# Tuning a minibinder against a fish CARD domain

The target is a CARD domain-containing protein from the fish group Percomorphaceae, and this sequence may cover only one domain of it.

Target sequence: MSRLLTVRSQFIERVSEPVLNKLLDKLLQQRVINDQEMESVRSQQSRADKARDVMDTVRRKGREARLLLIAALCEEDRCLSTELNLNEDRLGKSL

Starting minibinder, 92 residues: SEEELKNLAESLDENMDTYMKDVEEFPLTEKQLKEILYDIGSMAKSAESEAESYGFDKNSKEWKVVRRAKKFIKKLKKLIKKAKKAEEAAAQ

Co-folded model of the target and the binder:
């Protein structure tokens, strides 16, 4: 089973809302997402839907954007990023 | 922008290659297939909308990727129905 399917599913199921808020702040600061995309995520009613929206928005923007999300997750949720082996993904292959 | 469409089409094509292997190699659950459909569907919808807006040639690389995605989406919907029936039968 691909890392893409596994990592995406685990992120959606496991990332907390506080971590999502920190990821969003970093992604906006780094210009990975814009204000419209931030508001789209915030308008989602569930944590899982917010996580899905963040993940899929970043993945539509290319490899550099995906690497920035990975780096942000490694900083904000060391346990999850370690369990997903994201520290080894310097090329953005997991996403 | 036209560059954003190019990046989106490239990501969509790569993701389809990956997910098609998953679909071929594993008996995926209804939930897993729906997540794939959601991912591919959202990219394909965005790519189609932008390709139409910018008036891209129907023979362009980007339109070819959109059409490929539409075929994969049809396959995913059939697989989801099959998985749903199988899981319902197993649950009795």
């Amino acid at each position: 089973m691909s890392r893409l399917l596994t990592v995406r599913s685990q992120f959606i199921e496991r990332v907390s809302e506080p971590v999502l808020n920190k990821l969003l702040d970093k992604l906006l600061q780094q210009r990975v997402i814009n204000d419209q995309e931030m508001e789209s995520v915030r308008s989602q009613q569930s944590r899982a839907d917010k996580a899905r929206d963040v993940m899929d928005t970043v993945r539509r923007k290319g490899r550099e954007a995906r690497l920035l999300l990975i780096a942000a997750l490694c900083e904000e949720d060391r346990c999850l990023s370690t369990e997903l082996n994201l520290n080894e993904d310097r090329l953005g292959k997991s996403l | 922008s036209e560059e954003e469409l190019k990046n989106l089409a490239e990501s969509l094509d790569e993701n389809m290659d990956t997910y098609m292997k998953d679909v071929e190699e594993f008996p995926l659950t209804e939930k897993q297939l729906k997540e794939i459909l959601y991912d591919i569907g959202s990219m394909a919808k965005s790519a189609e909308s932008e390709a139409e807006s910018y008036g891209f040639d129907k023979n362009s690389k980007e339109w070819k990727v959109v059409r490929r995605a539409k075929k994969f989406i049809k396959k995913l919907k059939k697989l989801i129905k099959k998985a749903k029936k199988a899981e319902e039968a197993a649950a009795q």

The target's site ran from its N-terminus (M1, S2, L4, L5) across a mostly helical, arginine-rich surface (R8, R52, R59, R60, R63, R66) that also held I12, G62 and the acidic E13 and D56. All structures and outcomes here were computed, and none was checked by experiment.

Each variant was built on and compared with the current lead, initially the starting design. Swaps, always in the binder, carried forward only when a variant became the lead.

## 1. Positions 8 and 35

The first variant swapped L to V at position 8 and E to A at position 35. L8 had rested against target R60, while E35 formed salt bridges with target R8 and R52. Predicted affinity fell, and no reliable binding pose emerged. Losing the acid probably hurt, though the shorter valine may have contributed.

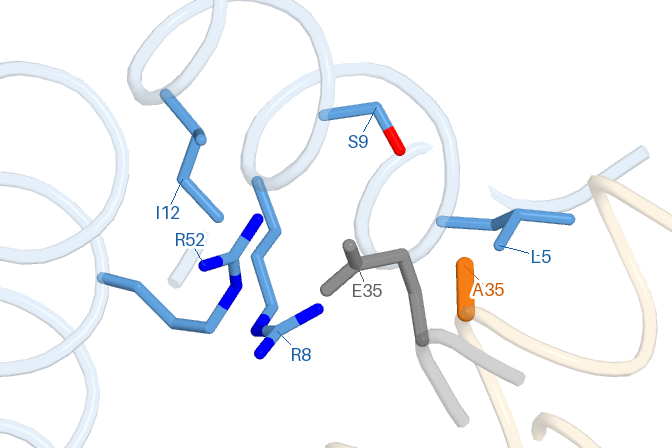
E to A at position 35 near target R8 and R52, with the old side chain gray, the new one orange and target residues blue. These views use one predicted model apiece and draw its polar contacts as dashes; the description keeps to bonds found in a majority of the models.

## 2. Positions 19 and 22

Next came Y to I at position 19 and D to Q at position 22. Y19 had covered target L4 and L5, and D22 had hydrogen-bonded to target S2, including its backbone. Computed binding went down sharply, leaving the binder's placement uncertain. Either swap could have loosened its hold on the target's N-terminus.

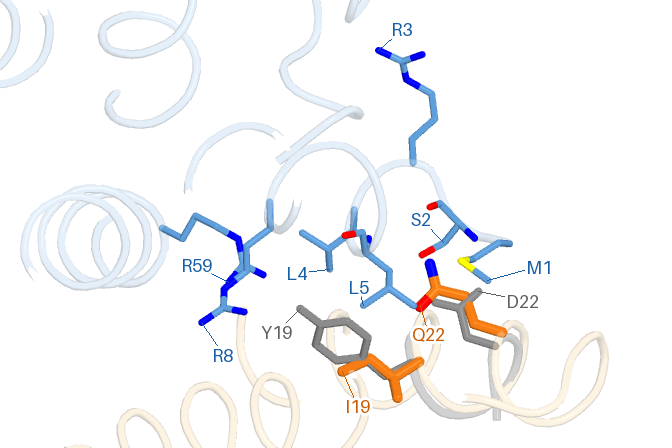
Y to I at position 19 and D to Q at position 22, overlaid on the earlier pose near target S2, L4 and L5.

## 3. Positions 15 and 18

This variant combined N to I at position 15 with T to W at position 18. Both old residues had touched target L4, and N15 also hydrogen-bonded to target R59. Predicted affinity stayed about level, so the lead stood. The binder shifted, with I15 meeting target R59 and L95, and W18 meeting target V7 and S94. These contacts perhaps offset losses such as E35's salt bridge to target R8.

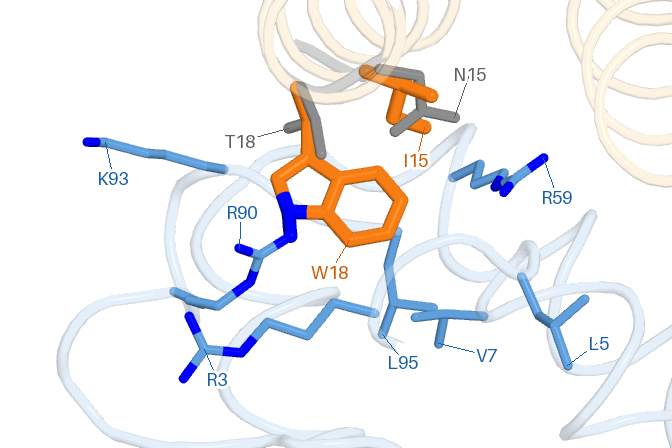
N to I at position 15 and T to W at position 18 near target V7, R59 and L95, with the old binder overlaid on the new pose.

## 4. Positions 15 and 66

The swaps were N to D at position 15, beside target L4 and R59, and V to A at position 66, which had no stable target contact. Computed binding went up, making this the current lead. D15 still touched target L4 and now formed salt bridges with target R59 and R66. A66 remained out of contact, so an acid between two arginines was the likelier cause, although it was not tested alone.

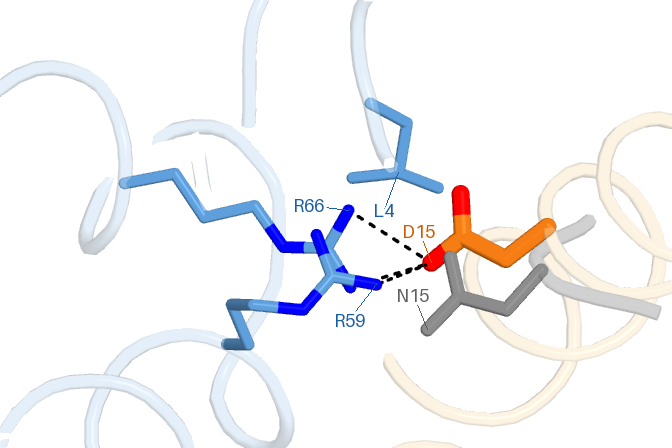
N to D at position 15 with target L4, R59 and R66.

## 5. Positions 22 and 38

D to Y at position 22 came with Y to F at position 38. D22 had held target M1 and S2, and Y38 had leaned on target R52. Predicted affinity fell steeply, with no dependable pose. A bulky ring probably could not reproduce aspartate's hydrogen bonds, though the hydroxyl lost at 38 may also have mattered.

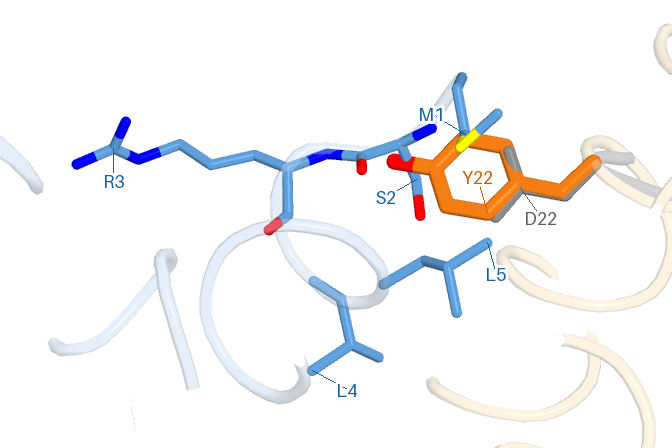
D to Y at position 22, overlaid on the earlier pose near target M1 and S2.

## 6. Positions 8 and 35

Here the swaps were L to F at position 8, against target R60, and E to F at position 35, the partner of target R8 and R52. Computed binding went down. F8 kept leucine's contact, and F35 lay against target L5, R8, S9 and I12. That packing apparently did not repay the lost salt bridges, which also included D15 to target R59 and K31 to target E13.

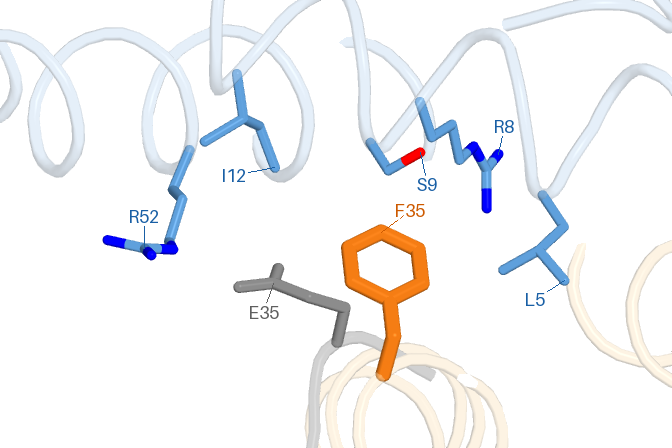
E to F at position 35 with target L5, R8, S9, I12 and R52.

## 7. Positions 18 and 39

T to D at position 18 was paired with D to L at position 39. T18 had touched target L4, while D39 bridged to target R59 but sat near the like-charged target D56. Predicted affinity fell. D18 still touched target L4, and L39 met only target R8. The salt bridge may have been worth more than relief from repulsion, or an acid may have suited position 18 poorly.

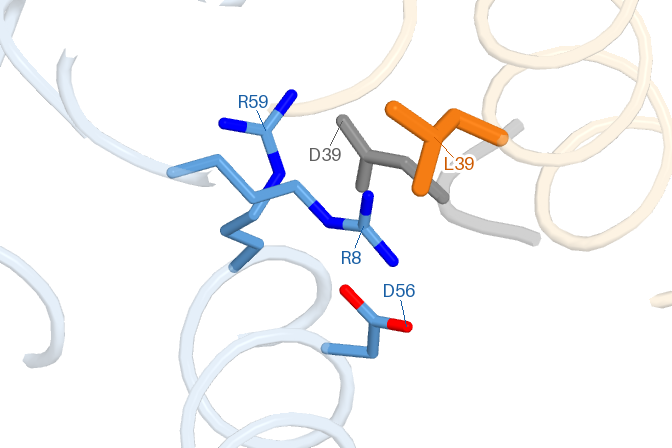
D to L at position 39 with target R8, D56 and R59.

## 8. Positions 26 and 38

This variant swapped F to N at loop position 26, beside target M1, and Y to R at position 38, against target R52. Predicted affinity rose, and both swaps joined the current lead. N26 stayed against target M1, R38 formed a salt bridge with target D56, and D39 gained one with target R8. These pairs plausibly outweighed R38's closeness to the positive target R8, though N26 may have shared the credit.

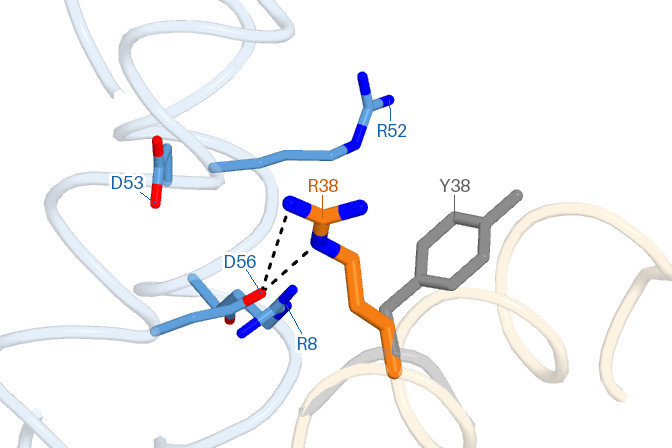
Y to R at position 38 with target R8, R52 and D56.

## 9. Positions 22 and 38

Next were D to F at position 22 and R to E at position 38, replacing the partners of target S2 and D56 respectively. Computed binding dropped a long way, and the complex could not be modelled reliably. Phenylalanine's side chain cannot replace those hydrogen bonds to target S2, and E38 may have repelled target D56.

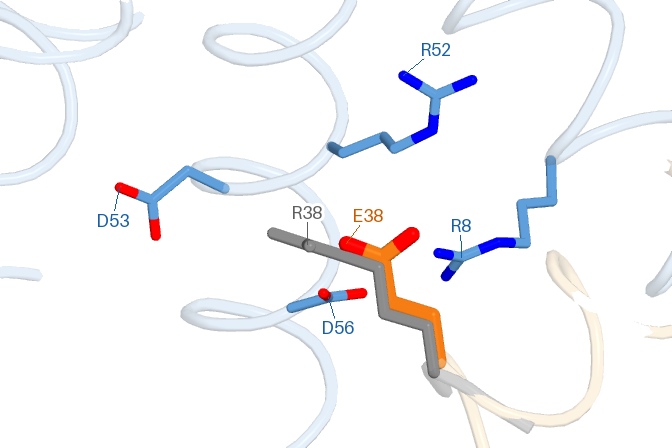
R to E at position 38, overlaid on the earlier pose near target R52, D53 and D56.

## 10. Positions 39 and 42

D to K at position 39 accompanied S to T at position 42. D39 had bridged target R8 and R59, while S42 touched target D56 and hydrogen-bonded to target R60. The fall in predicted affinity was large, and no convincing pose remained. A lysine between two arginines seemed the likelier problem, but threonine's effect was not separated.

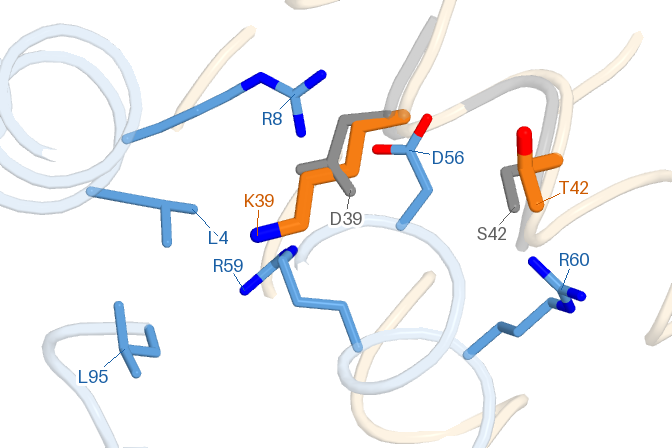
D to K at position 39 and S to T at position 42, overlaid on the earlier pose near target R8, D56, R59 and R60.

## 11. Positions 19 and 26

The swaps were Y to H at position 19, over target L4 and L5, and N to S at position 26, beside target M1. Computed binding went far down. H19 reached only target L4, and S26 made no lasting contact. The smaller side chains probably left this hydrophobic patch less well covered.

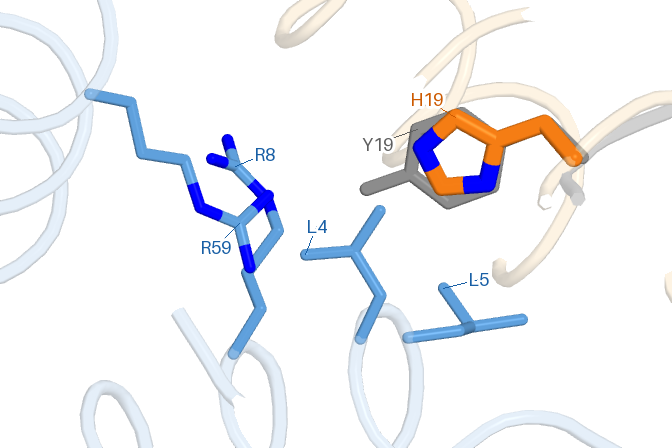
Y to H at position 19 with target L4 and L5.

## 12. Positions 38 and 43

R to Y at position 38 came with M to F at position 43. R38 had paired with target D56, and M43 had touched target R60. Predicted affinity fell. Y38 met only target R52, while F43 lay against target R59 and R60. The missing salt bridge was a plausible cause, although the ring at 43 could also have cost something.

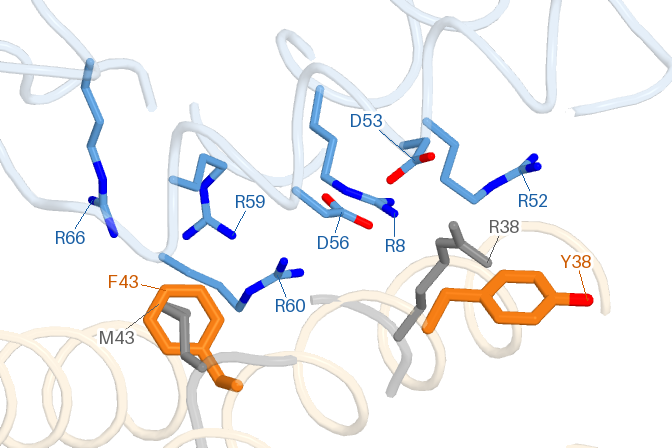
R to Y at position 38 and M to F at position 43 with target R52, D56, R59 and R60.

## 13. Positions 42 and 43

This variant swapped S to E at position 42 and M to D at position 43. Both old residues had contacted target R60, and S42 also touched target D56. Computed binding went down heavily, without a trustworthy pose. Despite the nearby arginines, more acids may have been repelled by target D56 and the binder's own D39.

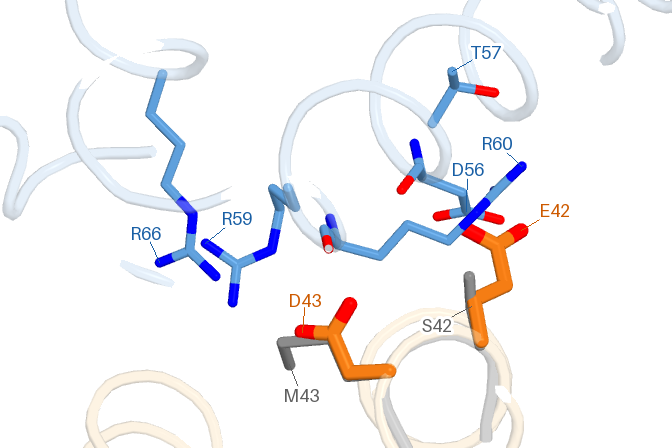
S to E at position 42 and M to D at position 43, overlaid on the earlier pose near target D56, R59 and R60.

## 14. Positions 18 and 35

T to E at position 18, against target L4, was combined with E to Y at position 35, which had bridged target R8 and R52. Predicted affinity fell sharply. E18 still touched target L4, while Y35 met target L5 and R8 and hydrogen-bonded to target R59. Binder D39 also lost its salt bridge to target R8, so poorer charge pairing was a likely contributor.

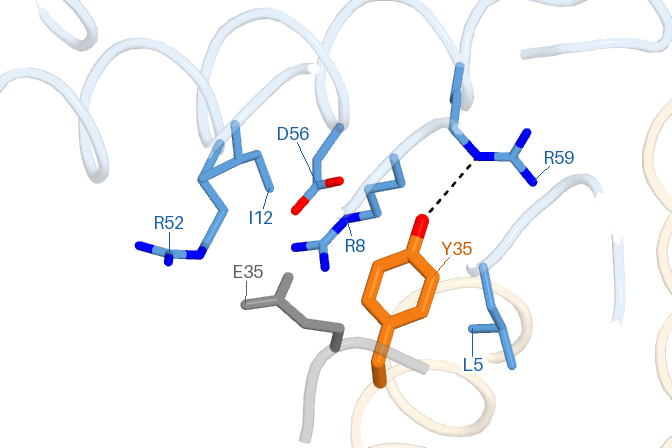
E to Y at position 35 with target L5, R8, R52 and R59.

## 15. Positions 22 and 38

Here D to F at position 22 was paired with R to Y at position 38. The old residues had engaged target M1 and S2, and target R52 and D56, respectively. Computed binding plunged, and the pose was uncertain. Earlier leads had docked with Y38, which pointed to the loss of D22 as the main cause.

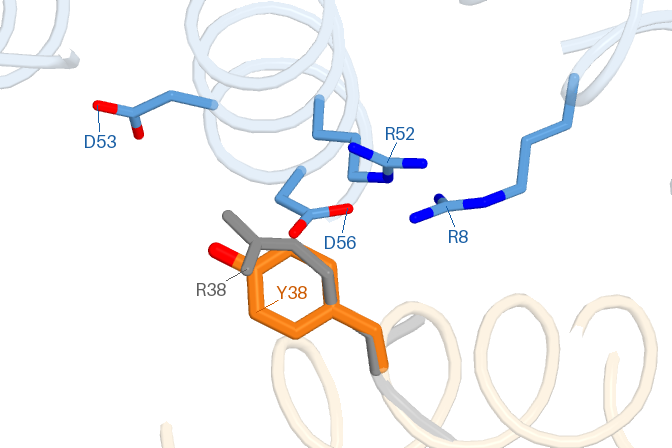
R to Y at position 38, overlaid on the earlier pose near target R52 and D56.

## 16. Positions 14 and 39

The swaps were E to L at position 14 and D to E at position 39. E14 had formed a salt bridge with target R63, and D39 with target R8 and R59. Predicted affinity fell greatly, with no reliable pose to inspect. Removing the charge at 14 could explain it, as could a poorly fitting longer acid at 39.

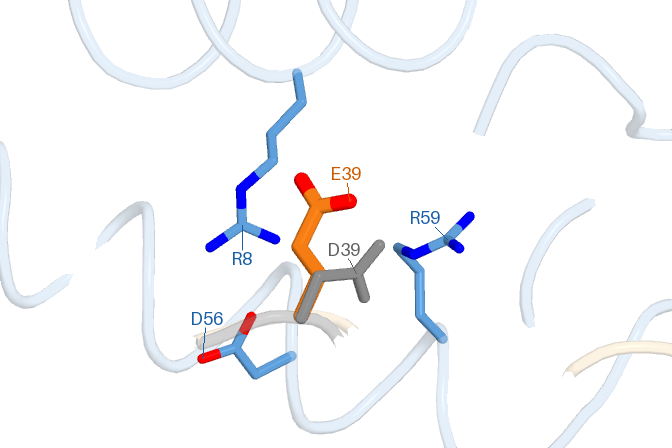
D to E at position 39, overlaid on the earlier pose near target R8, D56 and R59.

## 17. Positions 11 and 50

S to N at position 11 came with E to R at position 50. S11 had only grazed target R63 and R66, and E50 had no consistent contact. Computed binding went up, and this variant became the current lead. N11 hydrogen-bonded to target R63 and rested against target R66, while R50 just brushed target R60. Asparagine's extra reach probably helped, though neither swap was tested alone.

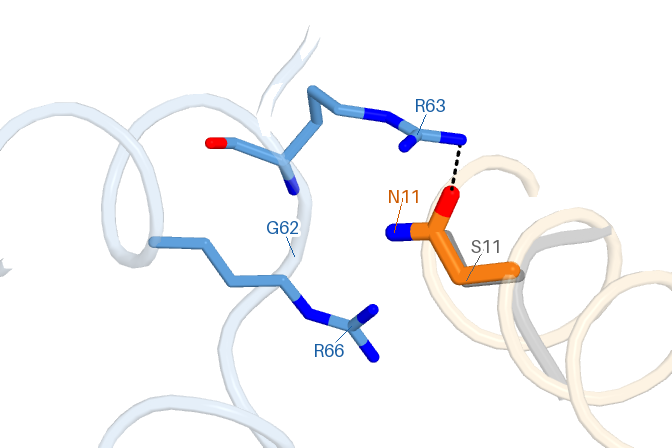
S to N at position 11 with target G62, R63 and R66.

## The best design

Variant 17 was best overall, with a confidently modelled interface and predicted affinity far above the start. It carried the swaps from variants 4, 8 and 17, giving binder N11, D15, N26, R38, R50 and A66.

Final sequence: SEEELKNLAENLDEDMDTYMKDVEENPLTEKQLKEILRDIGSMAKSAESRAESYGFDKNSKEWKVARRAKKFIKKLKKLIKKAKKAEEAAAQ

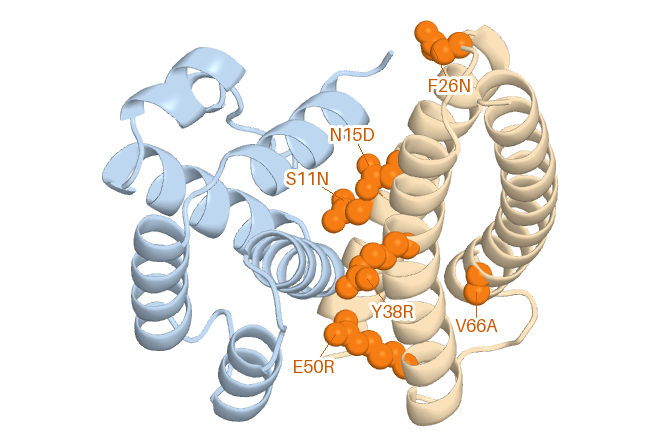
The final complex, with the target pale blue, the binder pale orange and side chains that differ from the start as orange spheres.

## What this target wants from a binder

The predictions favored acids placed directly against the target's arginines: binder E14 at target R63, D15 at R59 and R66, E35 at R8 and R52, and D39 at R8 and R59. Binder N11 added a neutral hydrogen bond to this surface.

At the target's N-terminus, they favored binder D22 hydrogen-bonding to target S2, a large ring such as Y19 over target L4 and L5, and N26 beside target M1. Around target D56 and R60, they preferred a positive residue at binder position 38, with a small polar S42 and a flexible, uncharged M43.

Computed binding went down in variants that replaced the acids at binder positions 14, 22, 35 or 39, shrank Y19, enlarged or shortened L8, or added acids at 18, 42 and 43. Those are the changes the predictions argued against, although the swaps came in pairs, so each single-position lesson remains an inference.